The target was a Gar1-like small nucleolar RNP protein from Acidilobus.

Target sequence: MEGGAREVLRIGKVSGIVNGLAVVRADIDVRKFRQGSPVINPDRRLVGSAADIIGNVNSPYLLVKLSPGASVKEGDELFLIFSPPRRRSHHRRR

Starting nanobody, numbered sequentially along the chain: QVQLVESGGGLVQAGASLRLSCAASGSINSGLMRSMGWYRQAPGKQRELVAAIFIQTGSTNYADSVKGRFTISRDRAKNMVYLQMNSLKPEDTAVYYCNFIQYSGLSQYDSWGQGTQVTVSS

Co-folded model of the target and the binder:
Amino acid sequence: MEGGAREVLRIGKVSGIVNGLAVVRADIDVRKFRQGSPVINPDRRLVGSAADIIGNVNSPYLLVKLSPGASVKEGDELFLIFSPPRRRSHHRRR
Amino acid sequence: QVQLVESGGGLVQAGASLRLSCAASGSINSGLMRSMGWYRQAPGKQRELVAAIFIQTGSTNYADSVKGRFTISRDRAKNMVYLQMNSLKPEDTAVYYCNFIQYSGLSQYDSWGQGTQVTVSS
Repeated sequence: MEGGAREVLRIGKVSGIVNGLAVVRADIDVRKFRQGSPVINPDRRLVGSAADIIGNVNSPYLLVKLSPGASVKEGDELFLIFSPPRRRSHHRRR
Repeated sequence: QVQLVESGGGLVQAGASLRLSCAASGSINSGLMRSMGWYRQAPGKQRELVAAIFIQTGSTNYADSVKGRFTISRDRAKNMVYLQMNSLKPEDTAVYYCNFIQYSGLSQYDSWGQGTQVTVSS
């Protein structure tokens, strides 16, 4: 079943914050990156959305566009709510 | 509107165990990512997360102060969570609140229980 169900993926710890972007040393498969995905903290509060992924495939960083008023600092763990791409046509009907 | 029914609080001696339960009902959209958890608030302190679990995935998170002592579990079909609290300490004394979250896009929708008192005497 291609696409799978929604997942909560640990991104990693915030290494820095620049111009409203949290820079997170990413411990996720880069193929799970999707711009706009919700980002939450350990309290399960939305803190922003995935804006970009940079660096090389073996050492990526995820840039998180922080929501206004979000309380995020260096060392904080952040998590991604991953929604696989919608399946369109291919196969099984339910 | 999601309603939460909590149970299991009480007064116990240090070292004892308690098990809290919380059932969610009402306007639950099973297509959304959902999480349930427990927060606690002691007098004069801010409410803090104790433990949480994502209903669909079983992924958990614990406050450092309770790791190894508390275990959260869920019944996915019934939207229920349980908090097994072992080796209780006086500093665990607080009102414990069940929390339910549904995530829709970049919005989250919280519901809270009325709270159940846990008191741990030394």

All structures and binding outcomes described here were computed, and none was measured.

In the first mutant, the outcome of G31->N was a large loss of predicted binding. G31, in CDR1 of the binder, had only grazed target R6, and with asparagine there the complex could not be modelled with confidence. So slight a contact did not explain so large a loss.

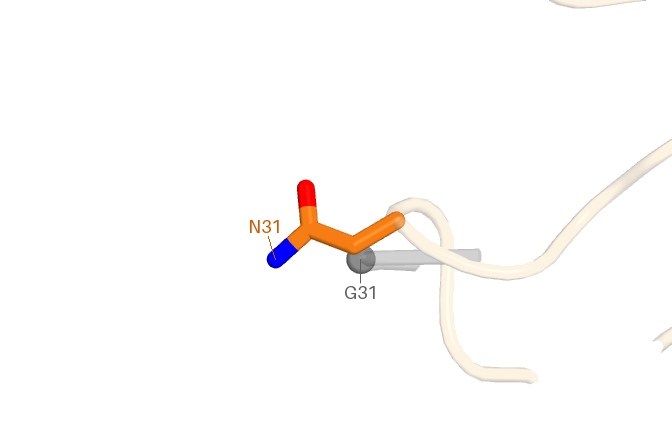
G31->N laid onto the parent's pose, with the old side chain gray and the new one orange; target residues, blue in other close-ups, are too distant to be drawn. Here and below, any dashes link polar atoms that lie close in one sampled model; the text goes by what most predictions agree on, which may be fewer bonds.

With Q108->W, the modelled association seemed to deteriorate sharply. In CDR3, Q108 had rested against target R45 and L46 and formed a hydrogen bond to the L46 backbone. The mutant gave no reliable binding geometry, perhaps because a bulky, rigid indole could not fit where the slender glutamine had reached the target's main chain.

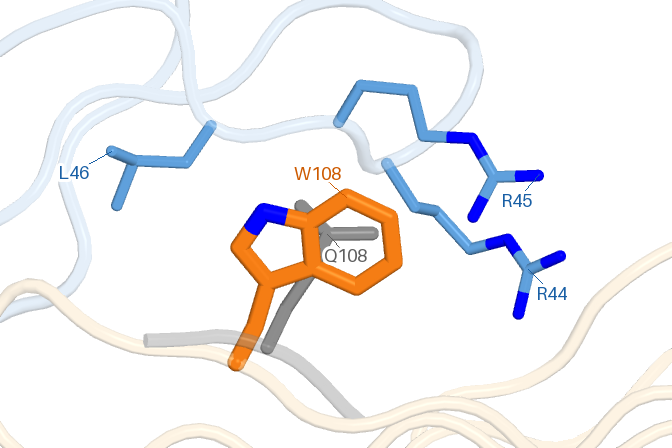
Q108->W beside target R44, R45 and L46.

Relative to the parent sequence, Y103->I was predicted to bind worse. The CDR3 tyrosine had covered target I40, L46 and I81 while hydrogen bonding to the backbone of R44. Isoleucine kept I81 and picked up P38 but lost the rest, suggesting that hydrophobicity alone could not replace a long aromatic side chain with a polar tip.

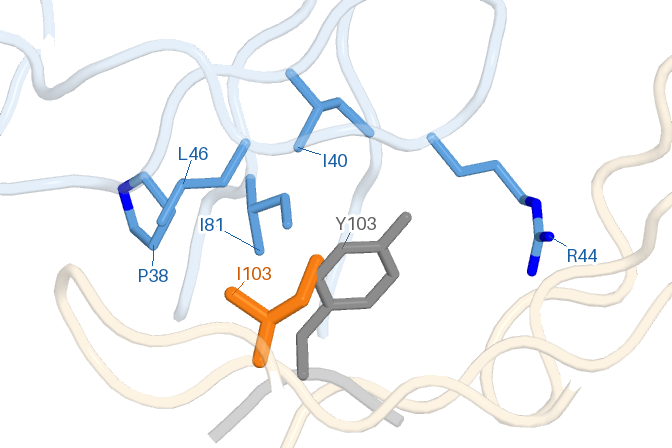
Y103->I with target P38, I40, R44, L46 and I81.

After F54->L, the binder was expected to hold the target far more loosely than the parent sequence did. F54, in CDR2, had lain against target V8, I40 and R44, whereas the mutant could not be placed with confidence. Leucine is also nonpolar, so the size and flat face of the ring probably mattered.

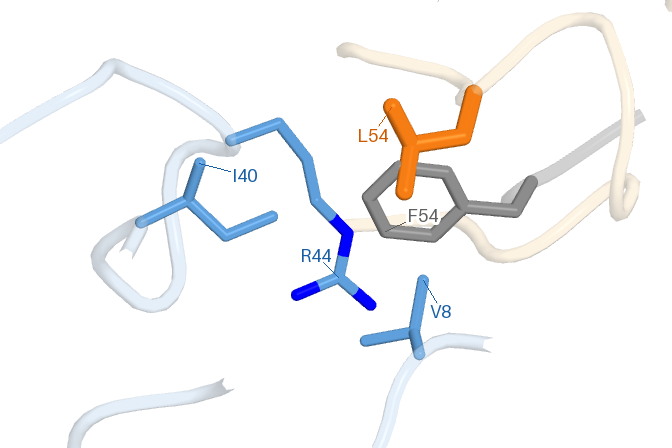
F54->L with target V8, I40 and R44.

The prediction for M33->I placed it far below the parent sequence. The CDR1 methionine had stretched across target R6, E7, V8 and I81, and no dependable complex emerged with isoleucine. A shorter, branched side chain may have been unable to follow this surface as flexible methionine did.

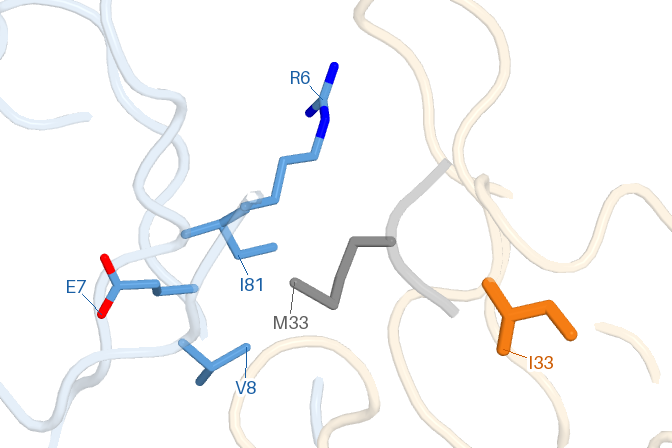
M33->I laid onto the parent's pose, with target R6, E7, V8 and I81.

The outcome of M33->P, at the same position, was a loss of predicted binding. Proline stayed against target R6 but gave up E7, V8 and I81. Although the penalty was smaller than for isoleucine, both results were consistent with a need for the reach of methionine.

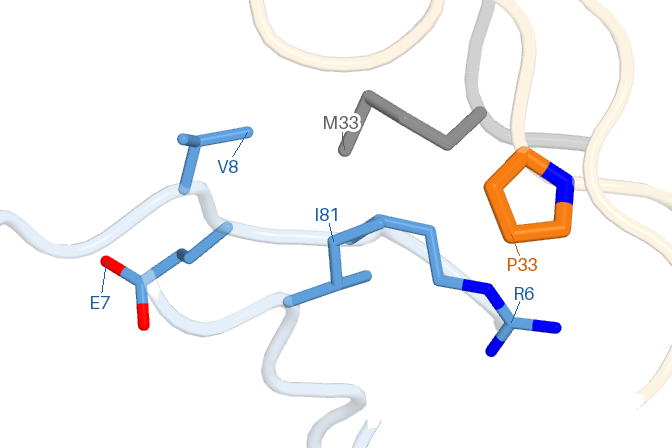
M33->P with target R6, E7, V8 and I81.

With M36->F, the computed association seemed to improve. Both the old and the new CDR1 residue only brushed target R44, so direct contact did not explain the gain. Elsewhere, binder T57 came to rest on target E7, and binder N61 lost its hydrogen bond to the backbone of target P42, hinting that the ring had altered how the loops sat. This mutant became the parent sequence.

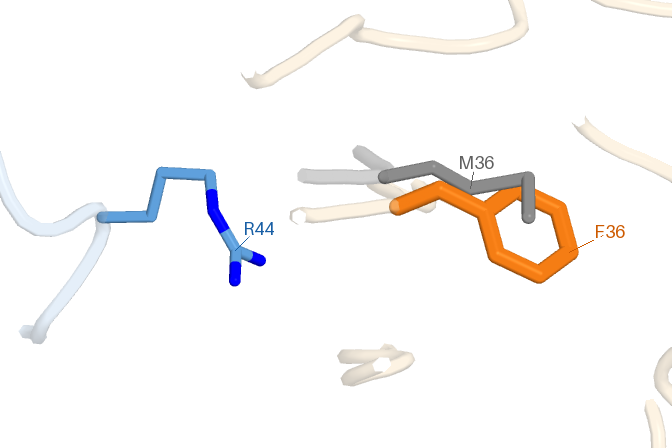
M36->F near target R44.

Compared with this new parent sequence, I101->V probably bound worse, according to the model. I101, in CDR3, had pressed against target R44, which valine, shorter by one carbon, scarcely reached. The backbone of binder S35 gained a hydrogen bond to R44, but binder L106 lost contact with target P38. In this background, the lost packing may have outweighed the new bond.

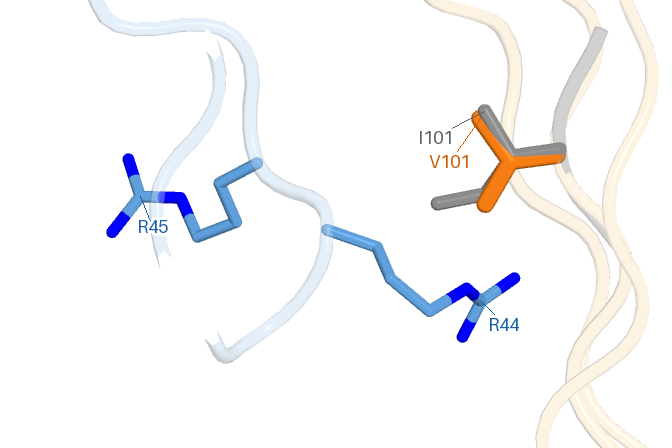
I101->V with target R44 and R45.

After L106->N, the binder's predicted hold on the target was looser than that of the parent sequence. The CDR3 leucine had sat against target P38 and S49, whereas asparagine only skimmed L46 and S49. The hydrogen bond from the binder's S35 backbone to target R44 appeared again, but a polar amide was presumably a poor substitute for leucine beside the nonpolar proline ring.

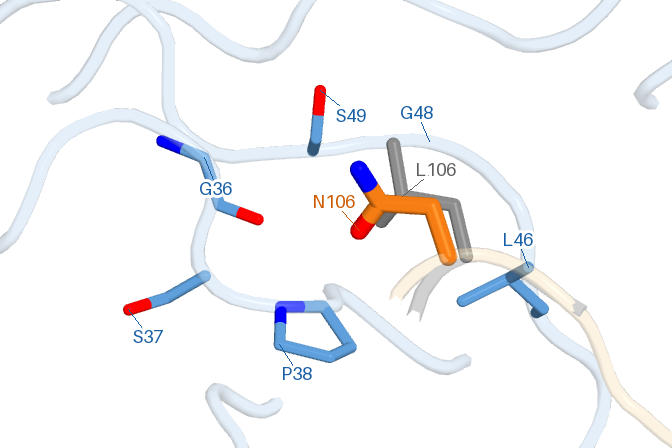
L106->N with target G36, S37, P38, L46, G48 and S49.

Modelling of A52->W placed it above the parent sequence. The small CDR2 alanine had contacted only target R44. Tryptophan kept that contact, extended to F79 and formed a hydrogen bond to the backbone of P42. The indole probably helped by offering both a broad packing surface and an NH donor where there was room for them. The edit was carried forward alongside M36->F.

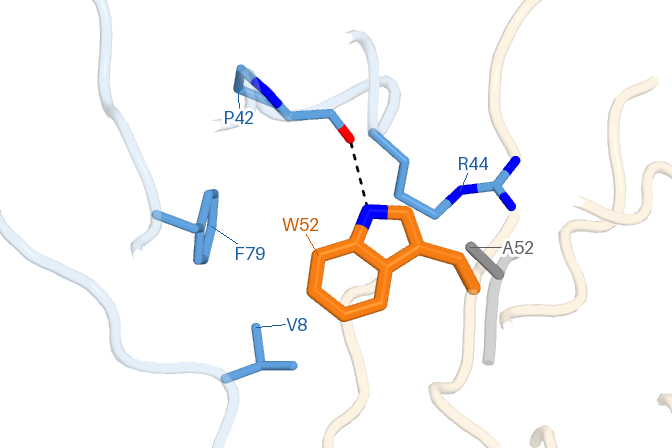
A52->W with target V8, P42, R44 and F79.

The outcome of I101->V, repeated in the parent sequence that now carried W52, was no real change in predicted binding. Valine made only glancing contact with target R44 and R45, and the binder's S35 backbone again bonded to R44. This time binder L106 did not lose its packing, which may explain the milder result. I101 was retained.

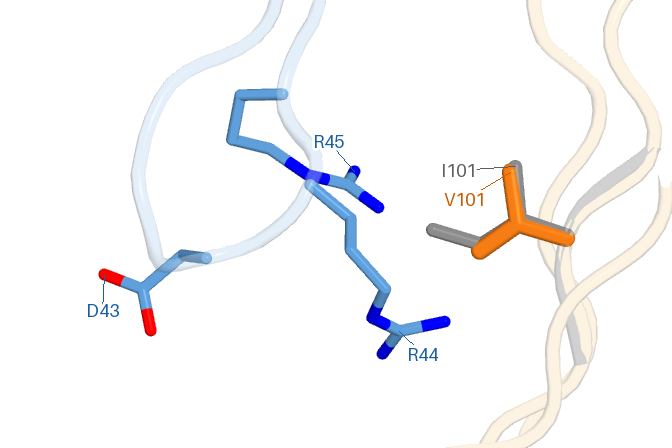
I101->V with target D43, R44 and R45.

With G31->N, also revisited, the modelled association seemed to hold. Binder residue 31 now formed a hydrogen bond to target R6 through its backbone, which glycine and asparagine supplied alike. The earlier penalty therefore appeared to depend on the surrounding sequence, rather than on a strict need for glycine. The edit brought no gain and was not kept.

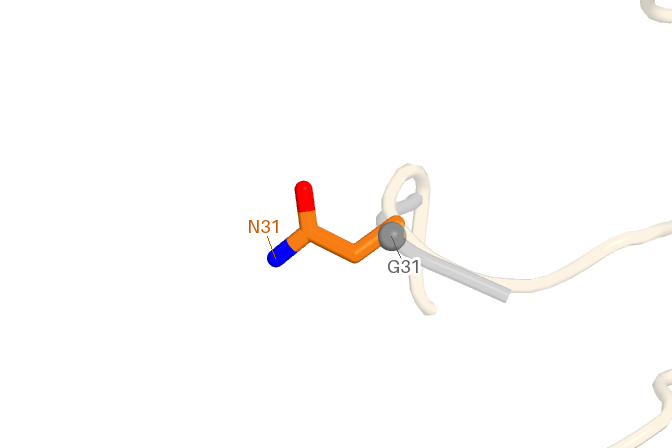
G31->N, with no target residue near enough to be drawn.

Relative to the parent sequence, D110->E was predicted to bind about the same. Either acid at this CDR3 position formed a salt bridge with target R45, suggesting that charge mattered more than length opposite a flexible arginine. D110 stayed in place.

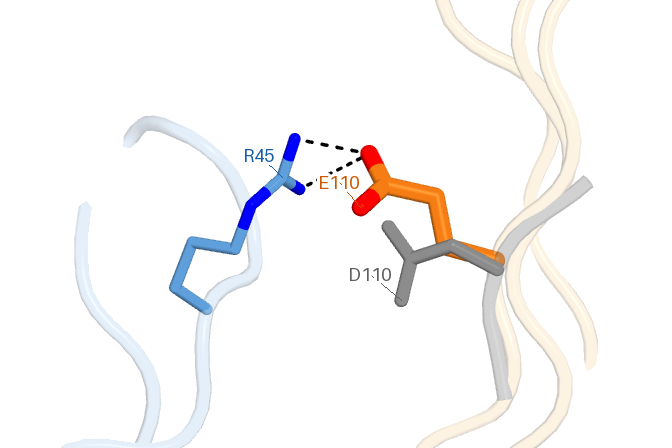
D110->E opposite target R45.

After T57->I, the binder was computed to hold the target more loosely than the parent sequence did. T57, in CDR2, had leaned on target E7, and isoleucine touched R6 and V8 as well. The wider contact did not explain the loss, although replacing a hydroxyl with hydrocarbon beside charged residues may have been costly.

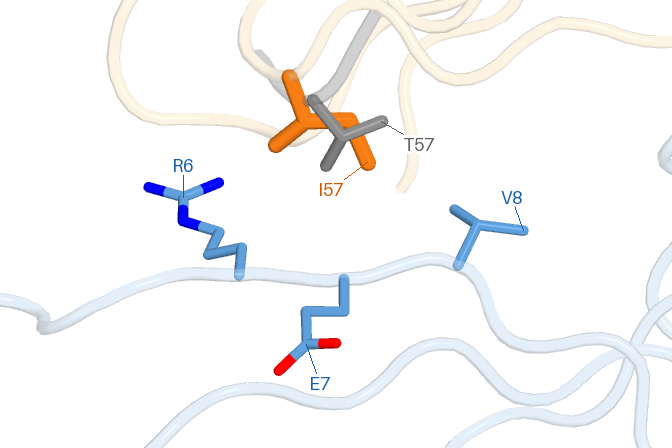
T57->I with target R6, E7 and V8.

The prediction for Q108->E put it level with the parent sequence. Glutamate preserved the packing against target R45 and L46 and the hydrogen bond to the L46 backbone. It gained a salt bridge with R45 but lacked the bond that glutamine by then made to the R44 backbone. These changes may have cancelled out, and Q108 was retained.

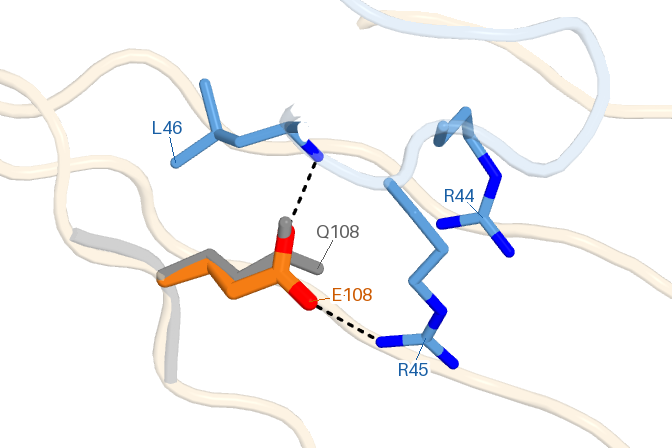
Q108->E beside target R44, R45 and L46.

The outcome of L32->Q was essentially unchanged binding in the model. Leucine and glutamine alike lay at the fringe of the interface, in faint contact with target R6. This CDR1 side chain seemed to contribute little, and the parent sequence was left as it was.

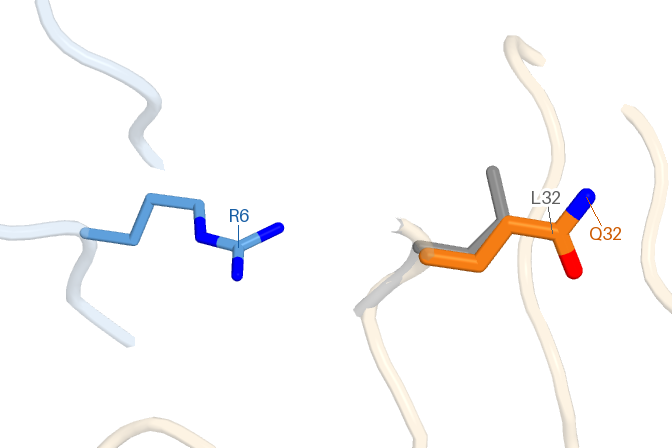
L32->Q near target R6.

With Y103->V, the predicted association seemed to deteriorate. Valine reached only target I81, giving up I40, L46 and the hydrogen bond to the R44 backbone. As with isoleucine, a short aliphatic side chain apparently could not span both the hydrophobic patch and the neighbouring loop.

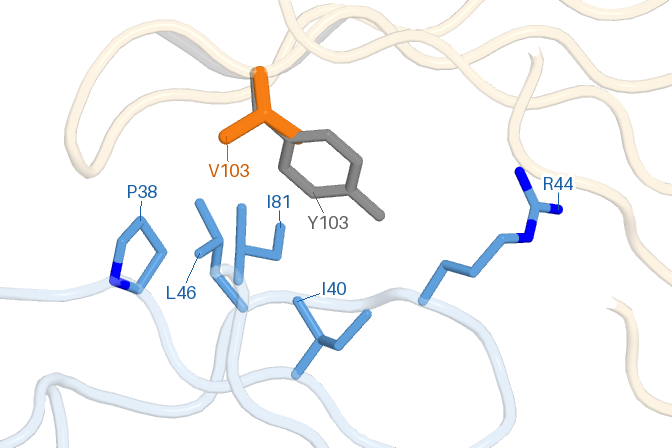
Y103->V with target P38, I40, R44, L46 and I81.

Against the parent sequence, F54->V was expected to bind far worse. Valine kept target V8 but lost I40 and R44. Binder S35 also lost its hydrogen bond to R44, while binder M33 regained contact with V8. Together with the leucine result, this suggested that the aromatic ring both covered the hydrophobic surface and helped to position the arginine.

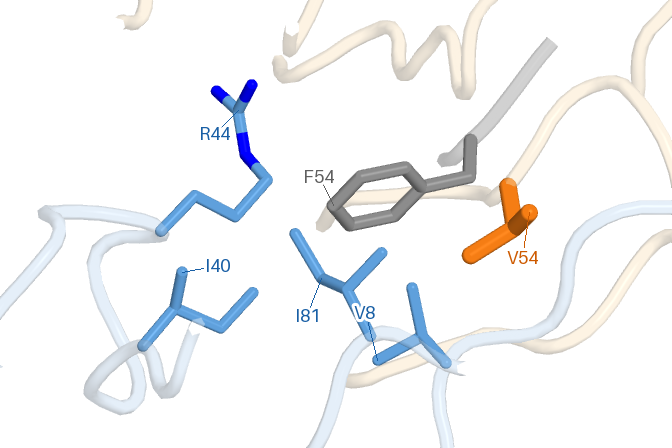
F54->V with target V8, I40, R44 and I81.

After I101->P, the modelled hold on the target was far looser than that of the parent sequence. Isoleucine had lain against target R44, and the proline mutant yielded no trustworthy arrangement of the complex. Because the smaller valine had been tolerated in this background, the likelier cause was the CDR3 backbone, which proline constrains and deprives of an amide hydrogen.

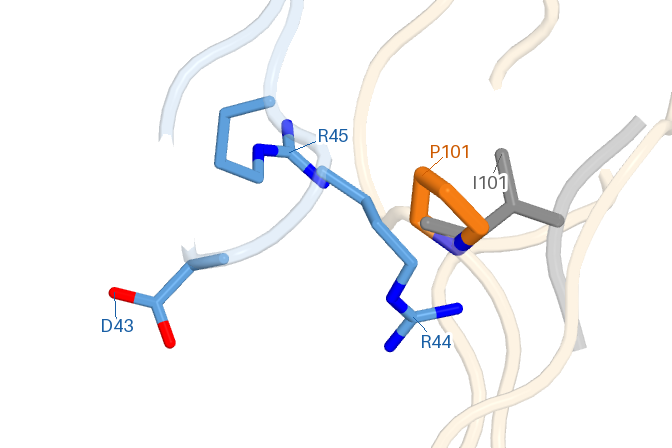
I101->P laid onto the parent's pose, with target D43, R44 and R45.

The best design carried M36->F and A52->W and was predicted to bind far better than the starting nanobody, with a confidently modelled interface.

Final sequence: QVQLVESGGGLVQAGASLRLSCAASGSINSGLMRSFGWYRQAPGKQRELVAWIFIQTGSTNYADSVKGRFTISRDRAKNMVYLQMNSLKPEDTAVYYCNFIQYSGLSQYDSWGQGTQVTVSS

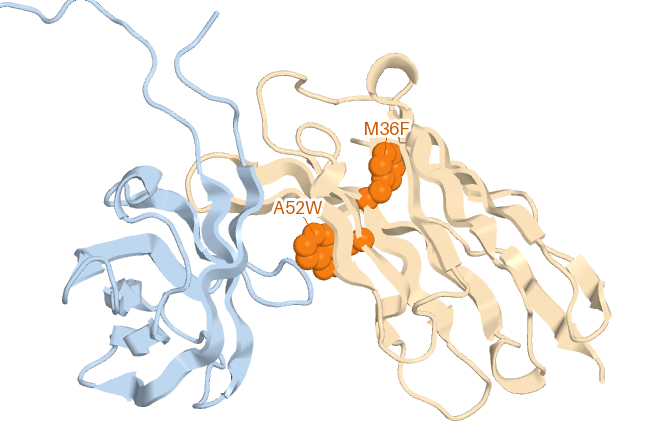
The final complex, with the target pale blue, the binder pale orange and the side chains that differ from the start, F36 and W52, as orange spheres.

The predictions favoured a binder that surrounded the target loop from P42 to L46, above all R44. Binder S35, N99 and the framework residue Y39 offered hydrogen bonds to this arginine, while W52, F54 and I101 enclosed it. Large aromatic side chains were preferred where the loop met the adjoining hydrophobic strands: binder W52 against target F79, F54 against V8 and I40, and Y103 against I40 and I81. W52 and Y103 also bonded to the loop's backbone. Phenylalanine was favoured at binder position 36, probably for indirect reasons.

Around this core, the models favoured a binder with flexible methionine at 33, polar threonine at 57 and nonpolar leucine at 106, with glutamine or glutamate at 108 and either acid at 110 facing target R45. They argued against aliphatic replacements for the rings at 54 and 103, isoleucine at 33 or 57, proline at 33 or 101, asparagine at 106 and tryptophan at 108. Asparagine at 31 and valine at 101 were tolerated only once both retained edits were present, and neither improved predicted binding.